Mutating an antibody Fv against nitrite reductase

The target was nitrite reductase from Actinomycetota, possibly a single domain of it: MTTWTPVGKVSDFQVGSAKAIDLNGETICLVRNNKGFHAVTDACSHGAVSLSEGTVTEDGIECFLHGSEFNLETGVPKTPPAISAIDVFEVQITGDGDNAVVSVGI

The starting Fv, numbered sequentially along each chain, was: VH: QVQLVQSGAEVKKPGASVKVSCKASGYTKPEDQMHWVRQAPGQGLEWIGKIVPKYDVTHFNQKFEDRATLTVDRSTSTVYMELSSLRSEDTAVYYCAKYVGKGMRYWGQGTTVTVSS VL: DIQMTQSPSSLSASVGDRVTITCRTSGNVYYNLAWYQQKPGKAPKLLIYNANILEDAVPSRFSGSGSGTDYTLTISSLQPEDFATYYCQHNYKGIFTFGGGTKVEIK

The predicted pose of the binder on its target:
Amino acid sequence: MTTWTPVGKVSDFQVGSAKAIDLNGETICLVRNNKGFHAVTDACSHGAVSLSEGTVTEDGIECFLHGSEFNLETGVPKTPPAISAIDVFEVQITGDGDNAVVSVGI
Amino acid sequence: QVQLVQSGAEVKKPGASVKVSCKASGYTKPEDQMHWVRQAPGQGLEWIGKIVPKYDVTHFNQKFEDRATLTVDRSTSTVYMELSSLRSEDTAVYYCAKYVGKGMRYWGQGTTVTVSS
Amino acid sequence: DIQMTQSPSSLSASVGDRVTITCRTSGNVYYNLAWYQQKPGKAPKLLIYNANILEDAVPSRFSGSGSGTDYTLTISSLQPEDFATYYCQHNYKGIFTFGGGTKVEIK
């Protein structure tokens, strides 16, 4: 069963940003890139550091510890040393214009 | 609030080494990145390297990789930068900085290192 | 490695002027760019992170913009305390690089 939790307005998140959000005991890395919003597990699968403190790329997010980059649509590591995928969560945008709300499905 | 306090000024001869300390106080996380940046007289900022204290993982500017060493004493929340085989061009102010939330938000006061014969 | 060119290297301006400083990268840095202010004898101070997010307690006359390879720091109405040197900074694969700096001087 997917539980949808509002995490803010679209306007609260700048393009190129990543933010750690705690949802029911899960820490989620919410990324806004040029393609939209993405939600993945915040803990890097190689080292348990926060991906939200890493570098947003065109289609991924790069861990600051050893430089593993994860594809935001699939969670699959694009570069070593990580070999395990991270979880990807659905993101839903509801409402109009300036009041549009971002929700994450867990 | 986070404060970074660095060790005092150093005068060294060419060929020697210098070790600069940076002690963090206030609320700090051992997984946060600690960076070192230097500035030669009249020049711009130059990144030396970083350490992630919790994991003892380092990254260096390639220019310094063979001569710079970053270490941590987690019990005292102190990071050390050692630069060996000093030359006159290493004369600079050396800063430590704490990288938090996608920026170097907290800076030490700077340590002047003078290398002269 | 991604190269960074900051321009101009210096400029003269009067109080009240609009000042624009640019930072150009050799490859796309995807908004992973920060701006710092430094006054003589002092450590740098973070102004802008993530290309366009203003650091807390930084005056709203400072703004950042740009994308891809071209980024800009703007001071909308220069104040006496803004005469300083400004640096852009990006990171790529764990390696950090500062621009060459822009000294803003009183005209």

Every structure, gain, loss and tie described here was computed rather than measured.

The first step was heavy-chain V57L, at a CDR-H2 valine that rested against target L65 and H66. Predicted affinity fell sharply, and the starting design remained the template, the running best on which each step was built. The variant could not be placed reliably on the target. Leucine is also hydrophobic but reaches farther, so the space beside L65 and H66 may have been too shallow for it.

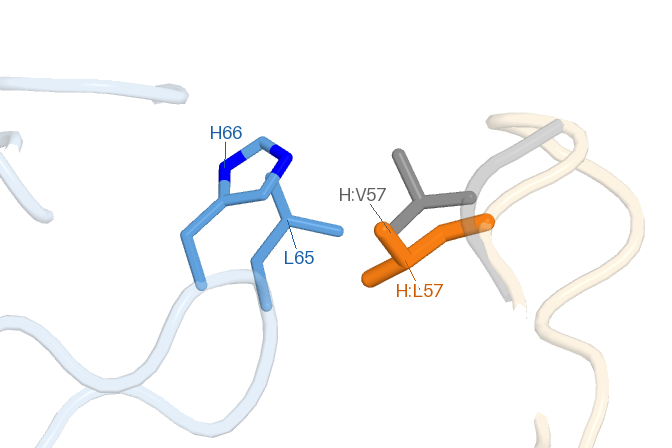
Heavy-chain V57L is shown with the old side chain in gray, the new one in orange, and target L65 and H66 in blue. Only one of the repeated predictions is pictured each time, with dashes for its possible hydrogen bonds; some don't hold up in repeat predictions, and the text doesn't count them.

Heavy-chain K54E reversed the charge of a CDR-H2 residue with no consistent target contact. It ranked about level with the template and was not kept. The glutamate found no partner either. Heavy-chain Q33, K50 and V52 lost their contacts with target F64, while heavy-chain E31 settled against that ring and close to the like-charged target E53. These shifts may have roughly cancelled.

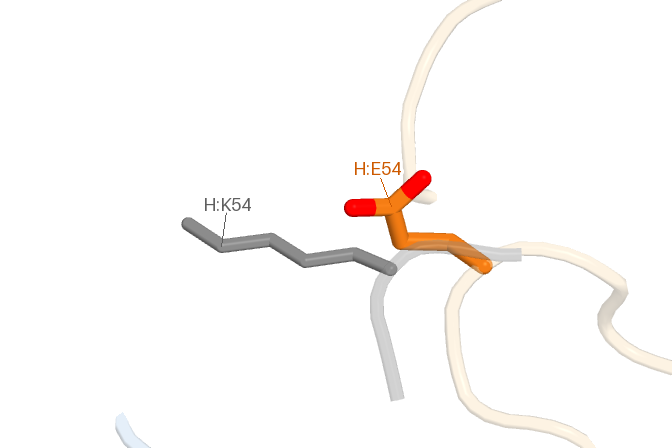
Heavy-chain K54E is shown with no target residue near enough to draw.

The next step combined heavy-chain V52F with light-chain Y30V and K93G. The valine had packed against target F64 and L65, the tyrosine had lain along target T57 and E58, and the lysine had held target E62 through a salt bridge and a backbone hydrogen bond. The variant scored far below the template. No dependable binding mode emerged. Crowding by phenylalanine, loss of the tyrosine's broad surface and removal of a positive charge were all plausible causes.

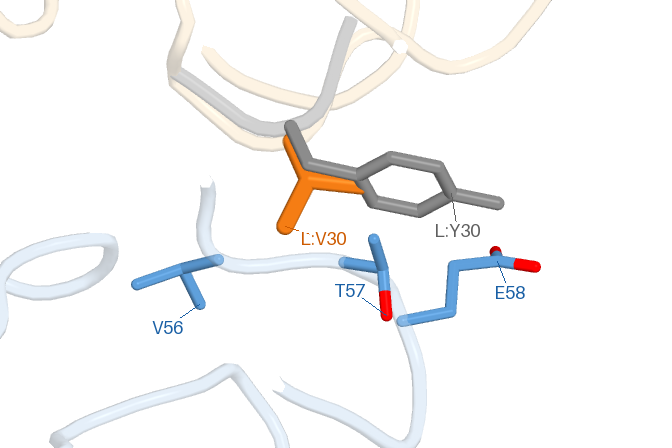
Light-chain Y30V is shown beside target V56, T57 and E58.

Heavy-chain Y55E was tried with light-chain N32P and N50L. Y55 had covered target V49 and L65, N32 had touched target T55 and hydrogen-bonded to the V56 backbone, and N50 had met target S17 and bonded to the G16 backbone. This design ranked far worse. Its placement was uncertain, and no single mutation could be blamed. Glutamate is generally a poor match for a hydrophobic patch, however, and proline cannot donate a hydrogen bond as asparagine can.

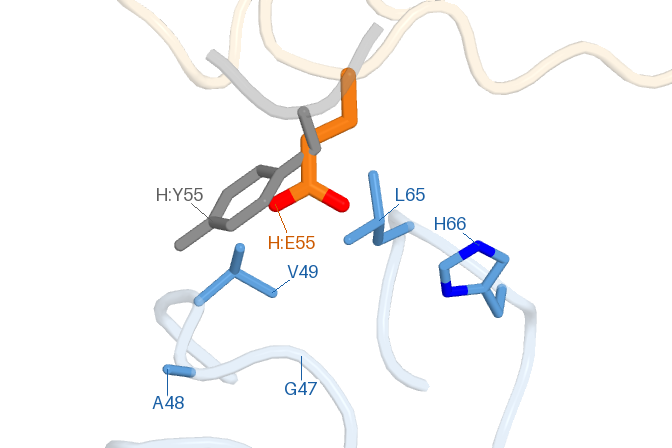
Heavy-chain Y55E is shown near target V49, L65, H66 and their neighbors.

Heavy-chain E31R and light-chain N50Y came next. The glutamate had only grazed target F64, while the asparagine had engaged target G16 and S17. The result was a much poorer predicted binder. There was no trustworthy complex to inspect, but both replacements were larger, and either might have crowded the interface.

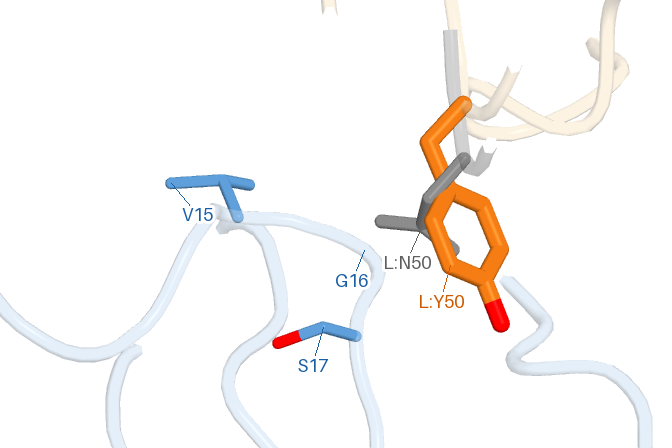
Light-chain N50Y is shown with target V15, G16 and S17.

Heavy-chain K102F replaced a CDR-H3 lysine that lay against target E53 and hydrogen-bonded to the backbone of target G54. Predicted affinity fell steeply. The Fv no longer had a well-defined position on the target. A flexible, positive side chain probably suited this acidic, polar spot, where a rigid phenyl ring offered neither charge nor a hydrogen-bond donor.

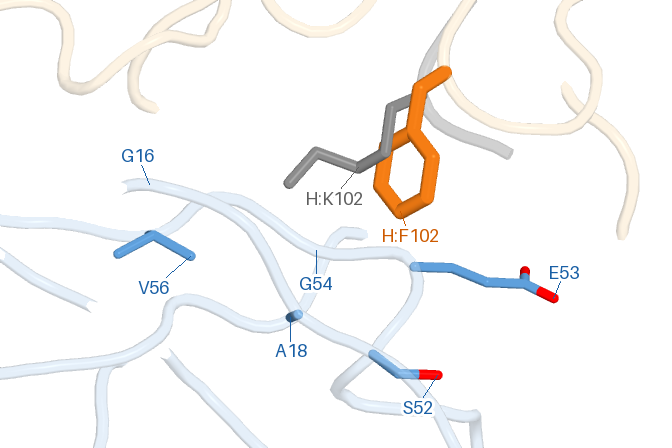
Heavy-chain K102F is shown among target residues including S52, E53 and G54.

Heavy-chain E31Q was then paired with light-chain I95T. E31 had brushed target F64, and I95 in CDR-L3 had made no lasting contact. The pair ranked higher and became the template. Q31 still only brushed F64, and T95 stayed off the target. Nearby, light-chain Y92 gained packing against target T57 and light-chain K93 gained a salt bridge to target E69, while light-chain N91 lost its hydrogen bond to target T55. Removing a negative charge near an acidic surface may have helped, or the threonine may have repositioned CDR-L3.

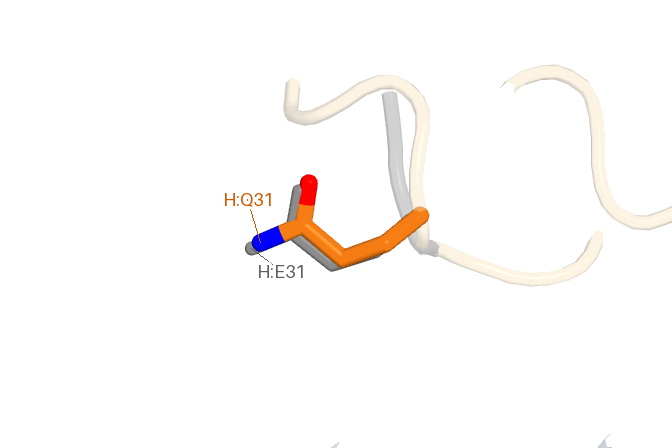
Heavy-chain E31Q is shown without target residues, none being close enough to draw.

Light-chain G94Q added a side chain to a CDR-L3 glycine that had scarcely reached target E62. Predicted affinity rose, and the mutation was carried forward. The glutamine hydrogen-bonded to the backbone of target C63 and F64, although heavy-chain K102 lost its packing against target E53. The likely explanation was that glutamine had the length and the amide group to reach backbone atoms that glycine had left unused.

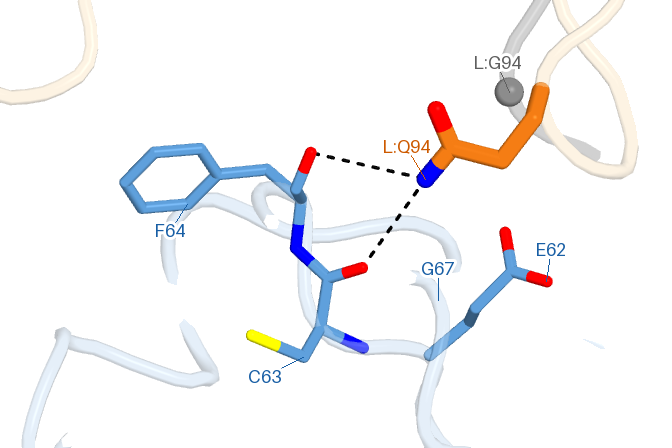
Light-chain G94Q is shown with target E62, C63, F64 and G67.

Light-chain N32Y changed the CDR-L1 asparagine that bonded to the backbone of target V56. It ranked far lower than the template. No convincing complex was predicted. A short amide that reaches the target's main chain probably sits in tight quarters, with little room for an aromatic ring.

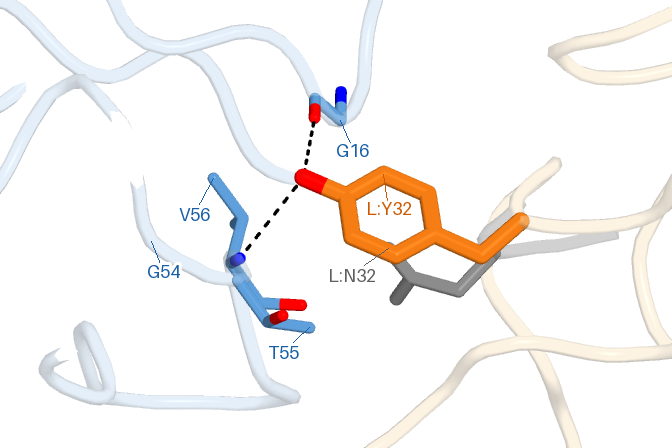
Light-chain N32Y is shown beside target G16, G54, T55 and V56.

Heavy-chain G103A added a methyl group at a CDR-H3 position with no regular target contact. Predicted affinity was essentially unchanged, so the template kept its glycine. Alanine made no steady contact either, and the loop apparently had room for it.

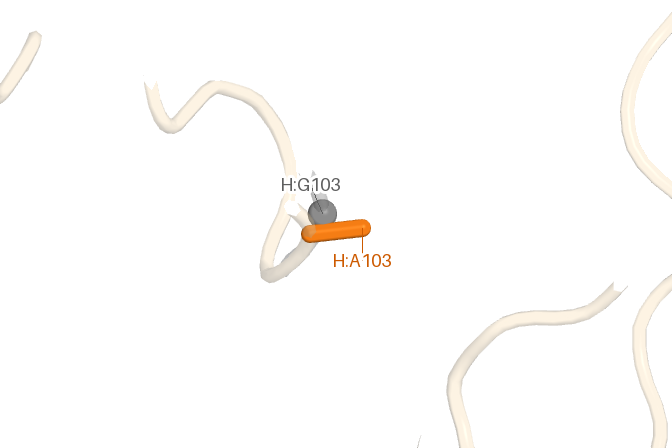
Heavy-chain G103A is shown with no target residue in drawing range.

Heavy-chain Y55R and K102E were combined with light-chain Y31D. In the template, Y55 covered target V49 and L65, K102 lightly touched target G16 and G54, and Y31 packed against target V15 and G16 while hydrogen-bonding to target N34. The variant scored far below the template. Its contacts could not be assigned with confidence. Trading two aromatic rings for charged groups likely cost packing, and the added carboxylates may have been repelled by the acidic target.

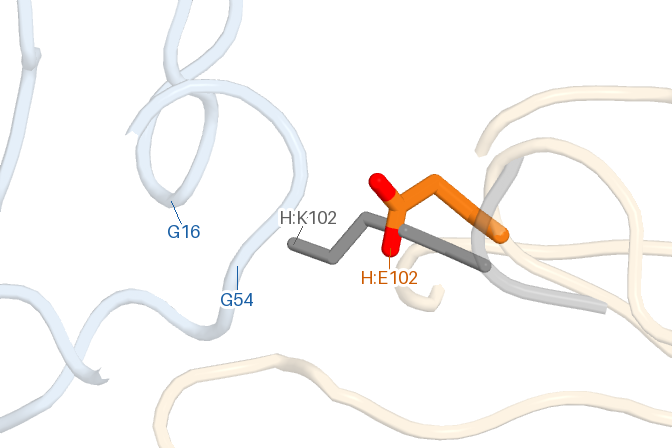
Heavy-chain K102E is overlaid on the earlier design's pose, near target G16 and G54.

Heavy-chain Y55I and light-chain Y31N put uncharged residues in place of the same tyrosines, the first on target V49 and L65, the second on target V15, G16 and N34. The pair ranked much worse. The binding geometry was again unresolved. Since no charge was added, the result suggested that at least one ring mattered for its size and shape.

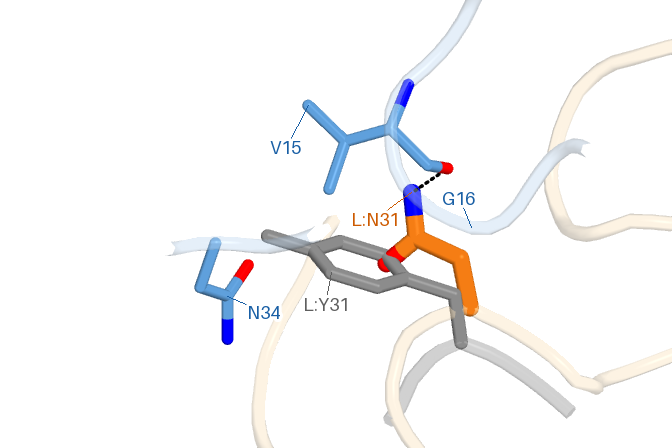
Light-chain Y31N is shown with target V15, G16 and N34.

Light-chain Y92R replaced a CDR-L3 tyrosine resting on target T55 and T57. Predicted affinity fell. The arginine kept the T57 contact and formed a salt bridge with target E62, but light-chain K93 lost its bridge to target E69. Light-chain Y30 and Y31 lost their respective hydrogen bonds to target E58 and N34, as Y30 picked up contacts with target N33 and N34. The new charge pair apparently did not repay the disturbance around it.

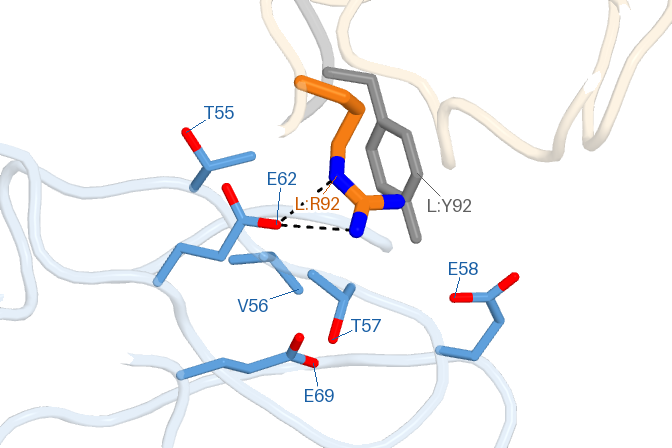
Light-chain Y92R is shown among target residues including T55, T57, E62 and E69.

Light-chain Y30F and Y31T altered adjacent CDR-L1 tyrosines. Y30 had lain along target T57 and E58 with a hydrogen bond to E58, and Y31 had covered target V15 and G16 with one to N34. This was a poorer predicted binder. F30 preserved the packing but had no hydroxyl for the bond, while T31 only skimmed V15 and G16 and missed N34. Either loss could have accounted for the drop.

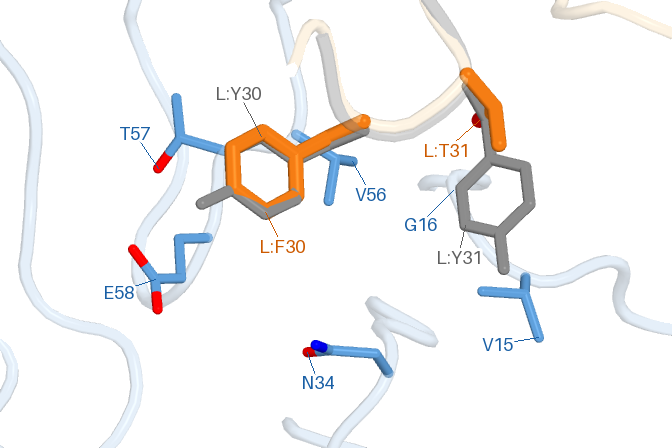
Light-chain Y30F and Y31T are shown with target V15, G16, N34, V56, T57 and E58.

Heavy-chain G103A returned alongside light-chain N50L and N52Q in CDR-L2. G103 remained off the target, N50 by now made only glancing contact with target Q14 through S17, and N52 just reached target Q14. The combination scored above the template and replaced it. L50 packed against target S17, Q52 hydrogen-bonded to Q14, and heavy-chain K102 regained its packing against target E53, while A103 made no steady contact. Because G103A alone had been neutral, the light-chain pair seemed the likelier source, perhaps through glutamine's extra reach, though the contributions were not separated.

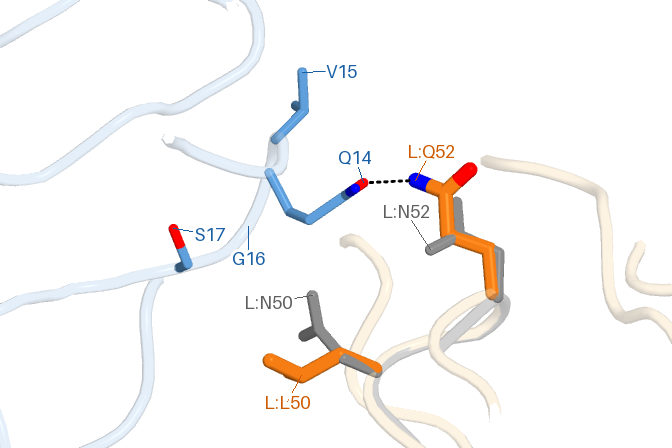
Light-chain N50L and N52Q are shown along target Q14, V15, G16 and S17.

Heavy-chain P30D and light-chain L50P changed a proline at the fringe of target F64 and the leucine on target S17. The design ranked far lower. Neither new residue held a contact, and the hydrogen bonds from light-chain Y31 to target N34 and light-chain Q52 to target Q14 disappeared. Proline restricts the backbone, so adding one or removing one could have reshaped a loop.

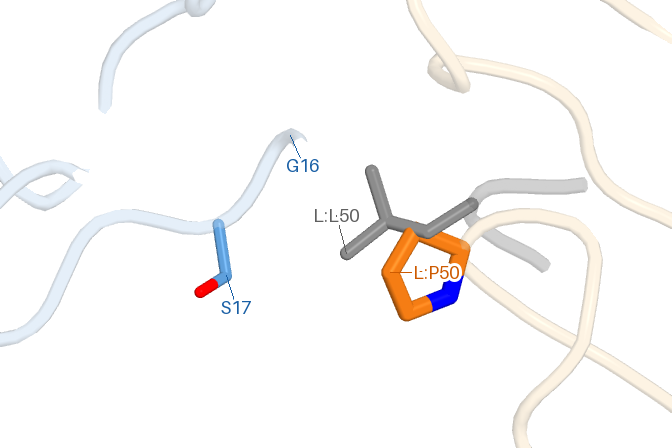
Light-chain L50P is shown beside target G16 and S17.

Light-chain N32H revisited the asparagine bonded to the backbone of target V56. Predicted affinity fell by a wide margin. Histidine kept that bond and added packing against target T55 and V56, while light-chain Y31 lost its packing against target G16. Those contacts did not explain so large a fall, although together with N32Y the result suggested that rings fit poorly here.

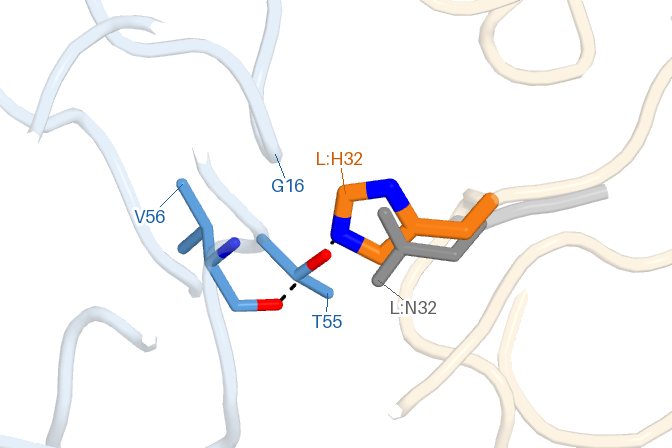
Light-chain N32H is shown with target G16, T55 and V56.

Light-chain Y92H and K93D replaced the tyrosine on target T55 and T57 and the lysine paired with target E69. The variant ranked far worse than the template. H92 had no stable contact, and D93 sat near the like-charged target E62. Light-chain N32 and N91 gained contacts with target T55, as did light-chain Q94 with target G67, but lost packing and the charge reversal probably outweighed these.

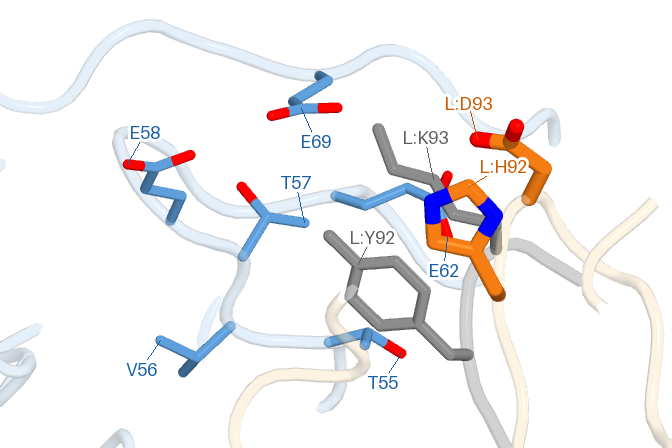
Light-chain Y92H and K93D are shown near target residues including T55, T57, E62 and E69.

The best design overall carried heavy-chain E31Q and G103A with light-chain N50L, N52Q, G94Q and I95T. It ranked far better than the start, and its interface was predicted with moderate confidence. Its sequence was: VH: QVQLVQSGAEVKKPGASVKVSCKASGYTKPQDQMHWVRQAPGQGLEWIGKIVPKYDVTHFNQKFEDRATLTVDRSTSTVYMELSSLRSEDTAVYYCAKYVGKAMRYWGQGTTVTVSS VL: DIQMTQSPSSLSASVGDRVTITCRTSGNVYYNLAWYQQKPGKAPKLLIYLAQILEDAVPSRFSGSGSGTDYTLTISSLQPEDFATYYCQHNYKQTFTFGGGTKVEIK

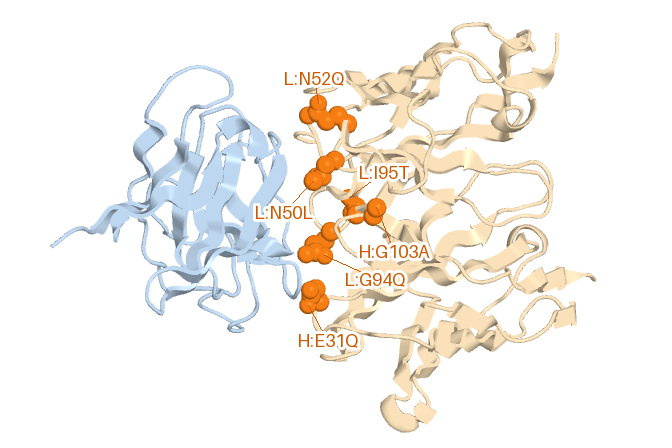
The final complex is shown with the target in pale blue, the binder in pale orange, and side chains that differ from the start as orange spheres.

Overall, the predictions favored amides of suitable length facing the target's backbone: a compact light-chain N32 at target V56, and the longer light-chain Q94 at target C63 and F64, which gave the only gain traced to a single mutation. They also favored keeping light-chain Y30, Y31 and Y92 over target V15, G16, T55, T57 and E58, with hydroxyls available for target N34 and E58. Light-chain L50 and Q52, at target S17 and Q14, were supported only as part of a group.

The target patch around V49, L65 and H66 appeared to suit small hydrophobic residues at heavy-chain V52 and V57 and an aromatic at Y55, although only V57 was tested alone. Near target E53, E62 and E69, the predictions favored lysines at heavy-chain 102 and light-chain 93, and possibly a neutral residue at heavy-chain 31. They argued against acidic replacements for those lysines, extra bulk at heavy-chain 57 or light-chain 32, and giving up an interface tyrosine, even in exchange for a new salt bridge.